The target was a bacterial TNase-like domain-containing protein. Its site consisted of a patch of strands bearing charged side chains and two loops, each presenting a tyrosine close to basic residues. The starting design was a helical minibinder of 94 residues.

Target sequence: MMLSYTYKAKVLRVVDGDTIDLEIDLGFRQFGKHRCRLHGIDTPETYGVKKDSVEYKAGWAAKDAVLKWLDQWALIEGEVGRCWEVLIRSHDGGYPRAGKYGRWIVEVYPYIQSDPKKKLSRKEVLNDNRSLNDYLVEAGHAVRKEY

Starting binder sequence: MSEEERKEIDKEAERDVREMIRRLERASKSGDEAAMEEAGYKAIKLLKDLRDGGAYDAASALIRVIESITNFPEDVREQLKDIIKDVVEEMEEQ

The structures and effects on binding described here were a prediction model's plausible guesses, and none was measured. Each trial made replacements in the best binder so far, called the parent sequence, and was judged against it.

Trial 1 was I9->A + A55->V. In the binder's first helix, I9 rested against target Y101 and G102, while A55, in a loop, had no lasting contact with the target. The predicted effect was positive, and the variant became the parent sequence. A9 still touched target Y101 and V55 now joined it, although binder L46 and D49 eased away from that ring. The larger valine and smaller alanine may have made a better-shaped seat for the tyrosine, but their contributions could not be separated.

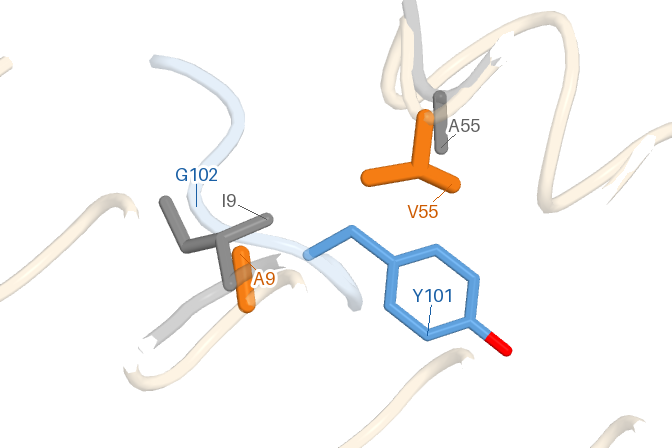
I9->A + A55->V beside target Y101 and G102, with old side chains in gray, new ones in orange and target residues in blue. Dashes in these pictures mark polar contacts in a single prediction; the description keeps to bonds found in a majority of the models.

Trial 2 made the single replacement I83->L in the fourth helix, where the isoleucine lay against target Y47. Predicted binding was essentially unchanged, so the parent sequence was kept. Leucine, which is the same size but branches farther from the backbone, met the same tyrosine. Elsewhere, a salt bridge from binder D16 to target K100 was lost.

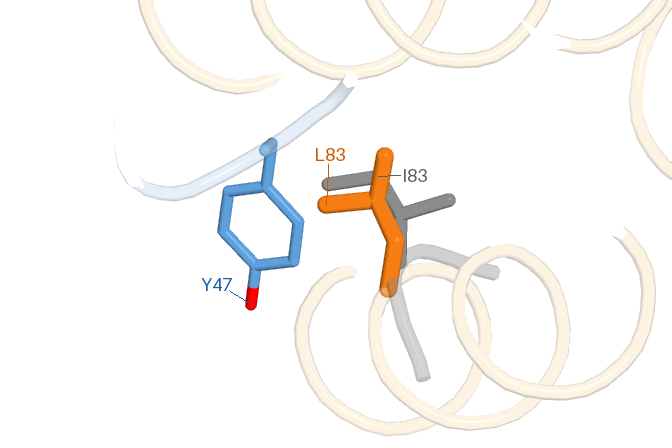
I83->L next to target Y47.

Trial 3 combined R51->Q + I83->V. Binder R51, in the second helix, sat near the like charge of target R35, and I83 contacted target Y47. The pair was expected to hurt and was dropped. Q51 only grazed target R35, and V83 had no stable contact. Binder K48 lost its salt bridge to target D16, and binder D86 its hydrogen bond to target Y47. Valine was probably too short to reach the tyrosine, which may have outweighed any relief of charge repulsion, though the glutamine could also have carried a cost.

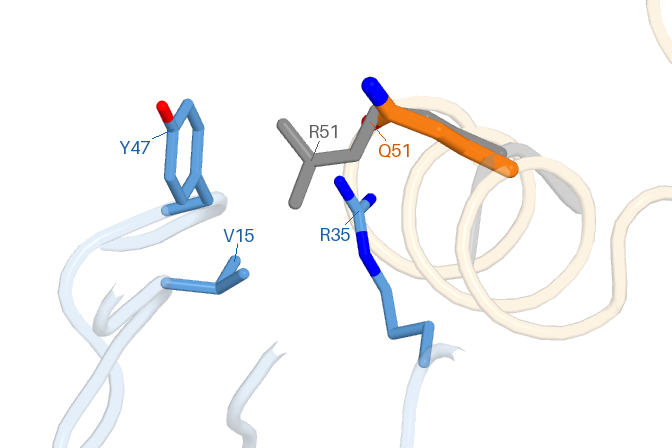
R51->Q with target V15, R35 and Y47.

Trial 4 introduced I44->V + M91->R. I44, in the second helix, lay over target Y47 and G48, whereas M91, in the fourth, made no regular contact. This variant was predicted to bind more tightly and took over as the parent sequence. V44 kept both of the isoleucine's partners, and R91 stayed clear of the target. The contacts did not explain the gain or show which replacement supplied it.

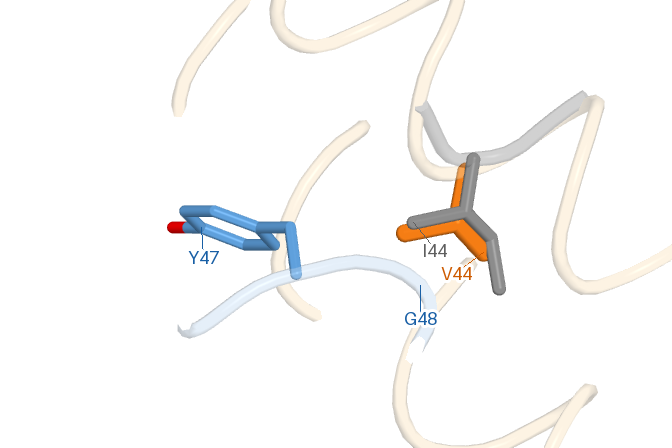
I44->V beside target Y47 and G48.

In trial 5, the replacements were E12->K + E37->R. E12, in the first helix, leaned on target Y101, and E37, in the second, was in marginal contact with target K50. The change was predicted to be severely damaging and was discarded. The binder could no longer be placed reliably on the target, so there were no new contacts to interpret. Turning two acids into bases opposite lysine-bearing loops plausibly created repulsion.

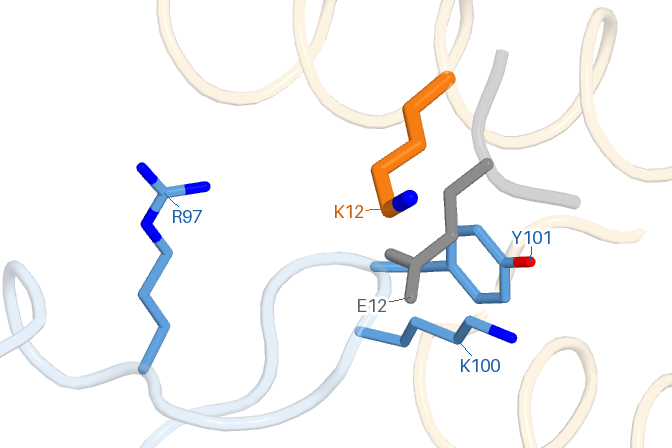
E12->K with target R97, K100 and Y101.

Trial 6 returned to I83->L, now in a binder carrying V44 and R91, with the isoleucine still against target Y47. Here it was predicted to be advantageous and entered the parent sequence. L83 held the contact with target Y47, and binder Q79 also settled against the ring, while binder D86 lost its hydrogen bond to it. Leucine may have allowed closer packing around the tyrosine in this setting. Its neutral result in trial 2 suggested that the benefit depended on the rest of the sequence.

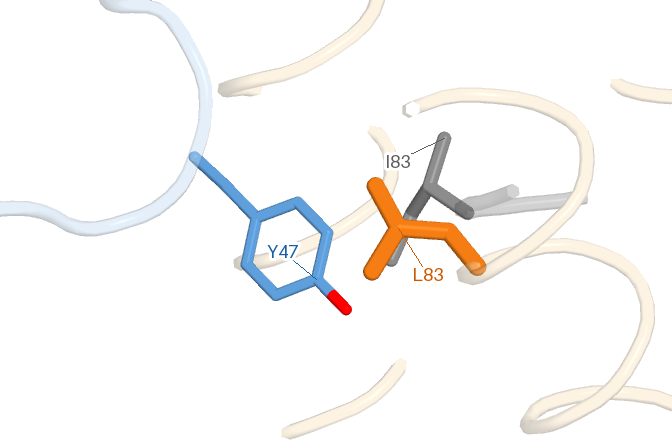
I83->L and the neighboring target Y47.

Trial 7 tested D49->Y + I69->L. D49, in the second helix, only brushed target K100 and Y101, and the loop residue I69 had no persistent target partner. The pair was predicted to be tolerated without benefit, and the parent sequence stood. Y49 packed against target Y101, while L69 remained out of contact. Binder E12 gained a salt bridge to target K100 and binder D75 a hydrogen bond to the backbone of target K51, but binder E37 lost its bridge to target K50. The added contacts apparently brought little net gain.

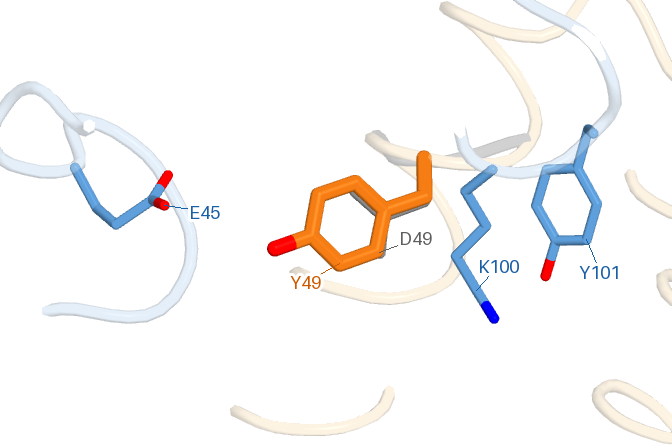
D49->Y among target E45, K100 and Y101.

Trial 8 changed the first helix with E12->F + D16->I. E12 touched target Y101, and binder D16 both hydrogen-bonded to that tyrosine and formed a salt bridge with target K100. The predicted effect was strongly negative, and neither replacement was kept. F12 hardly reached the tyrosine, I16 had no consistent contact, and binder A13 and L50 also came off the ring. Isoleucine could supply neither of the aspartate's polar interactions, a likely reason for the wider loosening, although the bulky phenylalanine may have contributed.

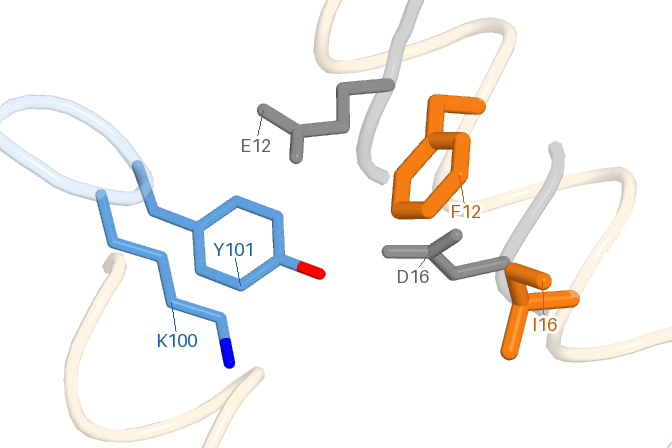
E12->F + D16->I facing target K100 and Y101.

Trial 9 was E37->K + E78->R. These glutamates, in the second and fourth helices, formed salt bridges with target K50 and K51, respectively. The variant was predicted to bind far more weakly and was set aside. No trustworthy arrangement of the complex emerged. Positive side chains facing adjacent lysines probably turned attraction into repulsion.

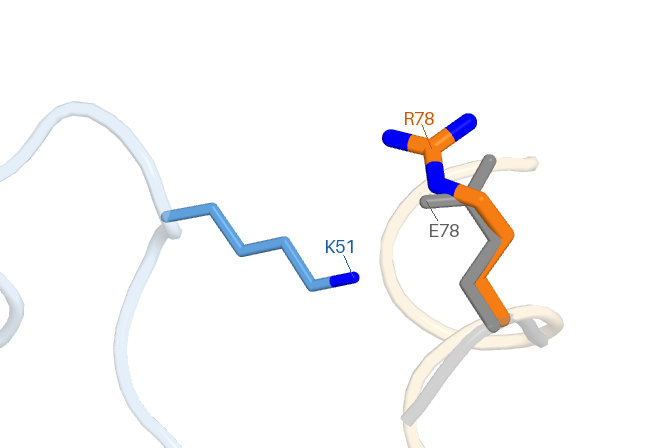
E78->R near target K51, with the variant laid onto the pose of the parent sequence.

Trial 10 paired E12->I + D49->N. E12 lay against target Y101, while D49 skimmed target K100 and Y101. The predicted effect was neutral, leaving the parent sequence in place. I12 made contact with target K100, and N49 with target Y101. Neither acid seemed essential in this combination, which pointed toward the loss of binder D16 as the larger problem in trial 8.

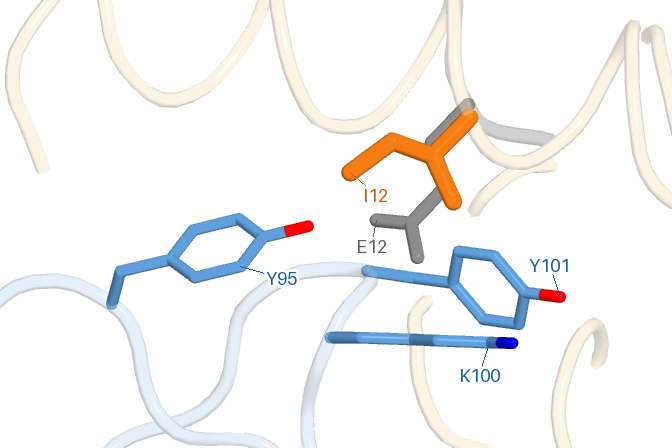
E12->I with target Y95, K100 and Y101.

Trial 11 took D49->Y alone, replacing the aspartate at the fringe of target K100 and Y101. It was expected neither to help nor to hurt and was not carried forward. As in trial 7, Y49 met target Y101, binder E12 paired with target K100, and binder D75 bonded to the backbone of target K51. Extra packing from position 49, whether by tyrosine or asparagine, appeared to be worth little.

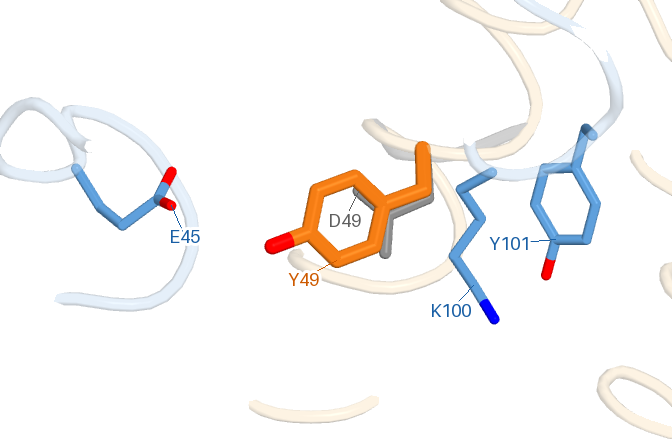
D49->Y beside target E45, K100 and Y101.

Trial 12 applied E12->R + D16->L. Both original residues contacted target Y101, and binder D16 also paired with target K100. The replacements were expected to hurt badly, and the parent sequence was retained. Neither new side chain held on to the target. Binder A9 and A13 lost target Y101, and binder M1 lost target G102. As in trial 8, a hydrophobic residue at binder position 16 seemed unable to secure this loop, and an arginine near target K100 may have added repulsion.

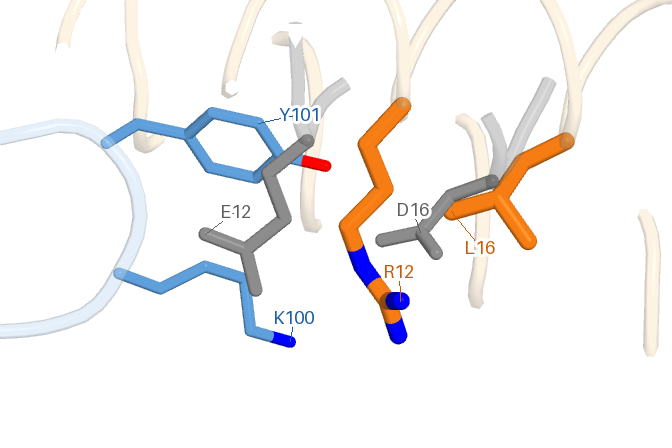
E12->R + D16->L opposite target K100 and Y101.

Trial 13 made the replacement Q79->F in the fourth helix. The glutamine rested on target Y47 and hydrogen-bonded to the backbone of target G48 and V49. Binding was predicted to be weaker, so the glutamine stayed. F79 touched target Y47, G48, V49 and K51, but its ring could not make those hydrogen bonds. Binder Y41 also lost contact with target V49, and binder D52 its salt bridge to target R103. Broader nonpolar contact was apparently a poor exchange for specific bonds to the loop backbone.

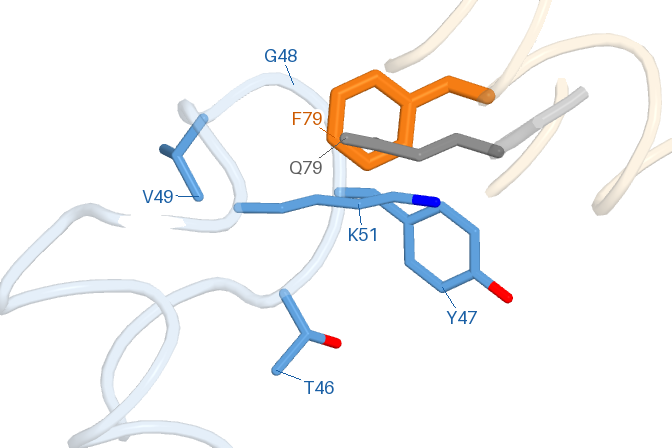
Q79->F along target T46, Y47, G48, V49 and K51.

Trial 14 examined L46->V in the second helix, where the leucine made only glancing contact with target Y101. This was predicted to be highly damaging and was not adopted. The complex could not be modelled with confidence, and so slight a contact did not account for that. The leucine may have supported the binder's own fold, since valine is shorter and less favorable in a helix.

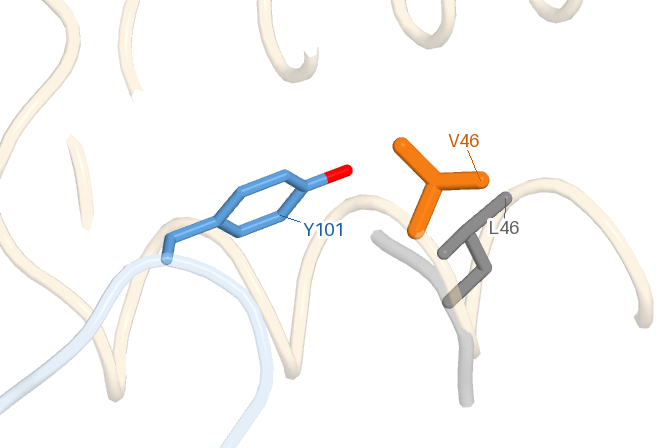
L46->V near target Y101.

Trial 15 brought together A13->H + L50->V, in the first and second helices, where both original side chains pressed against target Y101. The predicted effect was large and negative, and the parent sequence was unchanged. Neither H13 nor V50 maintained a target contact, and binder E12 and D16 lost their interactions with the tyrosine. Histidine may have crowded the space for the ring while valine fell short of it, but either could have dominated.

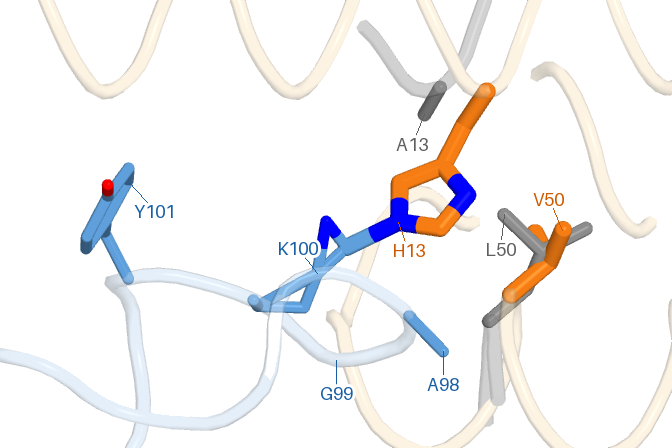
A13->H + L50->V with target A98, G99, K100 and Y101.

Trial 16 was D16->R + E90->S. Binder D16 engaged target K100 and Y101, while E90, in the fourth helix, formed salt bridges with target R13 and R35. The variant was predicted to bind much more weakly and was rejected. R16 still hydrogen-bonded to target Y101 but could not pair with target K100, and S90 scarcely reached target R35. Binder R51 also came near the like charge of target R13. Losing acidic partners for two basic patches was the likely cause, with the share of each unresolved.

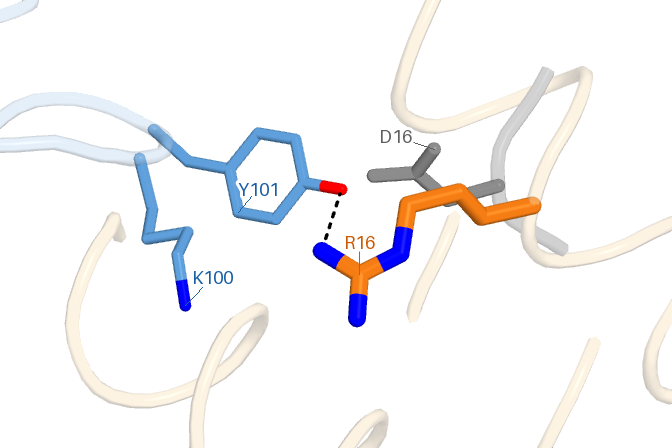
D16->R beside target K100 and Y101.

The best design overall was the one from trial 6, carrying I9->A + I44->V + A55->V + I83->L + M91->R. It was predicted to bind far more tightly than the starting design, and its interface was modelled with confidence.

Final binder sequence: MSEEERKEADKEAERDVREMIRRLERASKSGDEAAMEEAGYKAVKLLKDLRDGGVYDAASALIRVIESITNFPEDVREQLKDLIKDVVEEREEQ

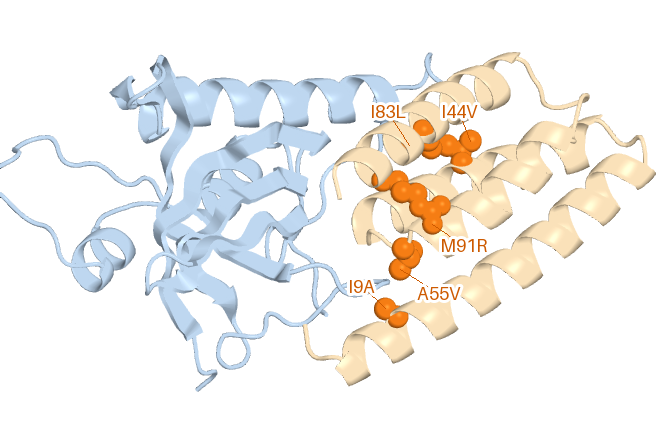
The whole final complex, with the target in pale blue, the binder in pale orange and side chains that differ from the start as orange spheres.

The predictions favored a binder that fitted closely around both target tyrosines. Target Y101 was best accommodated by small residues at binder positions 9 and 13, hydrophobic L50 and V55, and an aspartate at position 16 that bonded to the tyrosine while pairing with target K100. On the other loop, binder Y41 and V44 supplied packing, and position 83 needed enough length to reach target Y47, with leucine equal to or better than isoleucine. Binder Q79 added an amide for the backbone of target G48 and V49.

Around these contacts, the predictions favored complementary charges: binder E37 and E78 opposite target K50 and K51, binder D52 opposite target R35 and R103, binder E90 opposite target R13 and R35, and binder K48 opposite target D16 and E45. That evidence came from modelled contacts and paired replacements, so no single charge was shown to be essential. Binder position 49 was permissive, and position 12 accepted isoleucine alongside N49. The changes to avoid, by prediction, were swapping acids for bases opposite the target's lysines, trading the polar groups of binder D16 or Q79 for hydrophobic ones, enlarging binder A13 while shortening L50, and cutting binder L46 back to valine, however little it touched the target.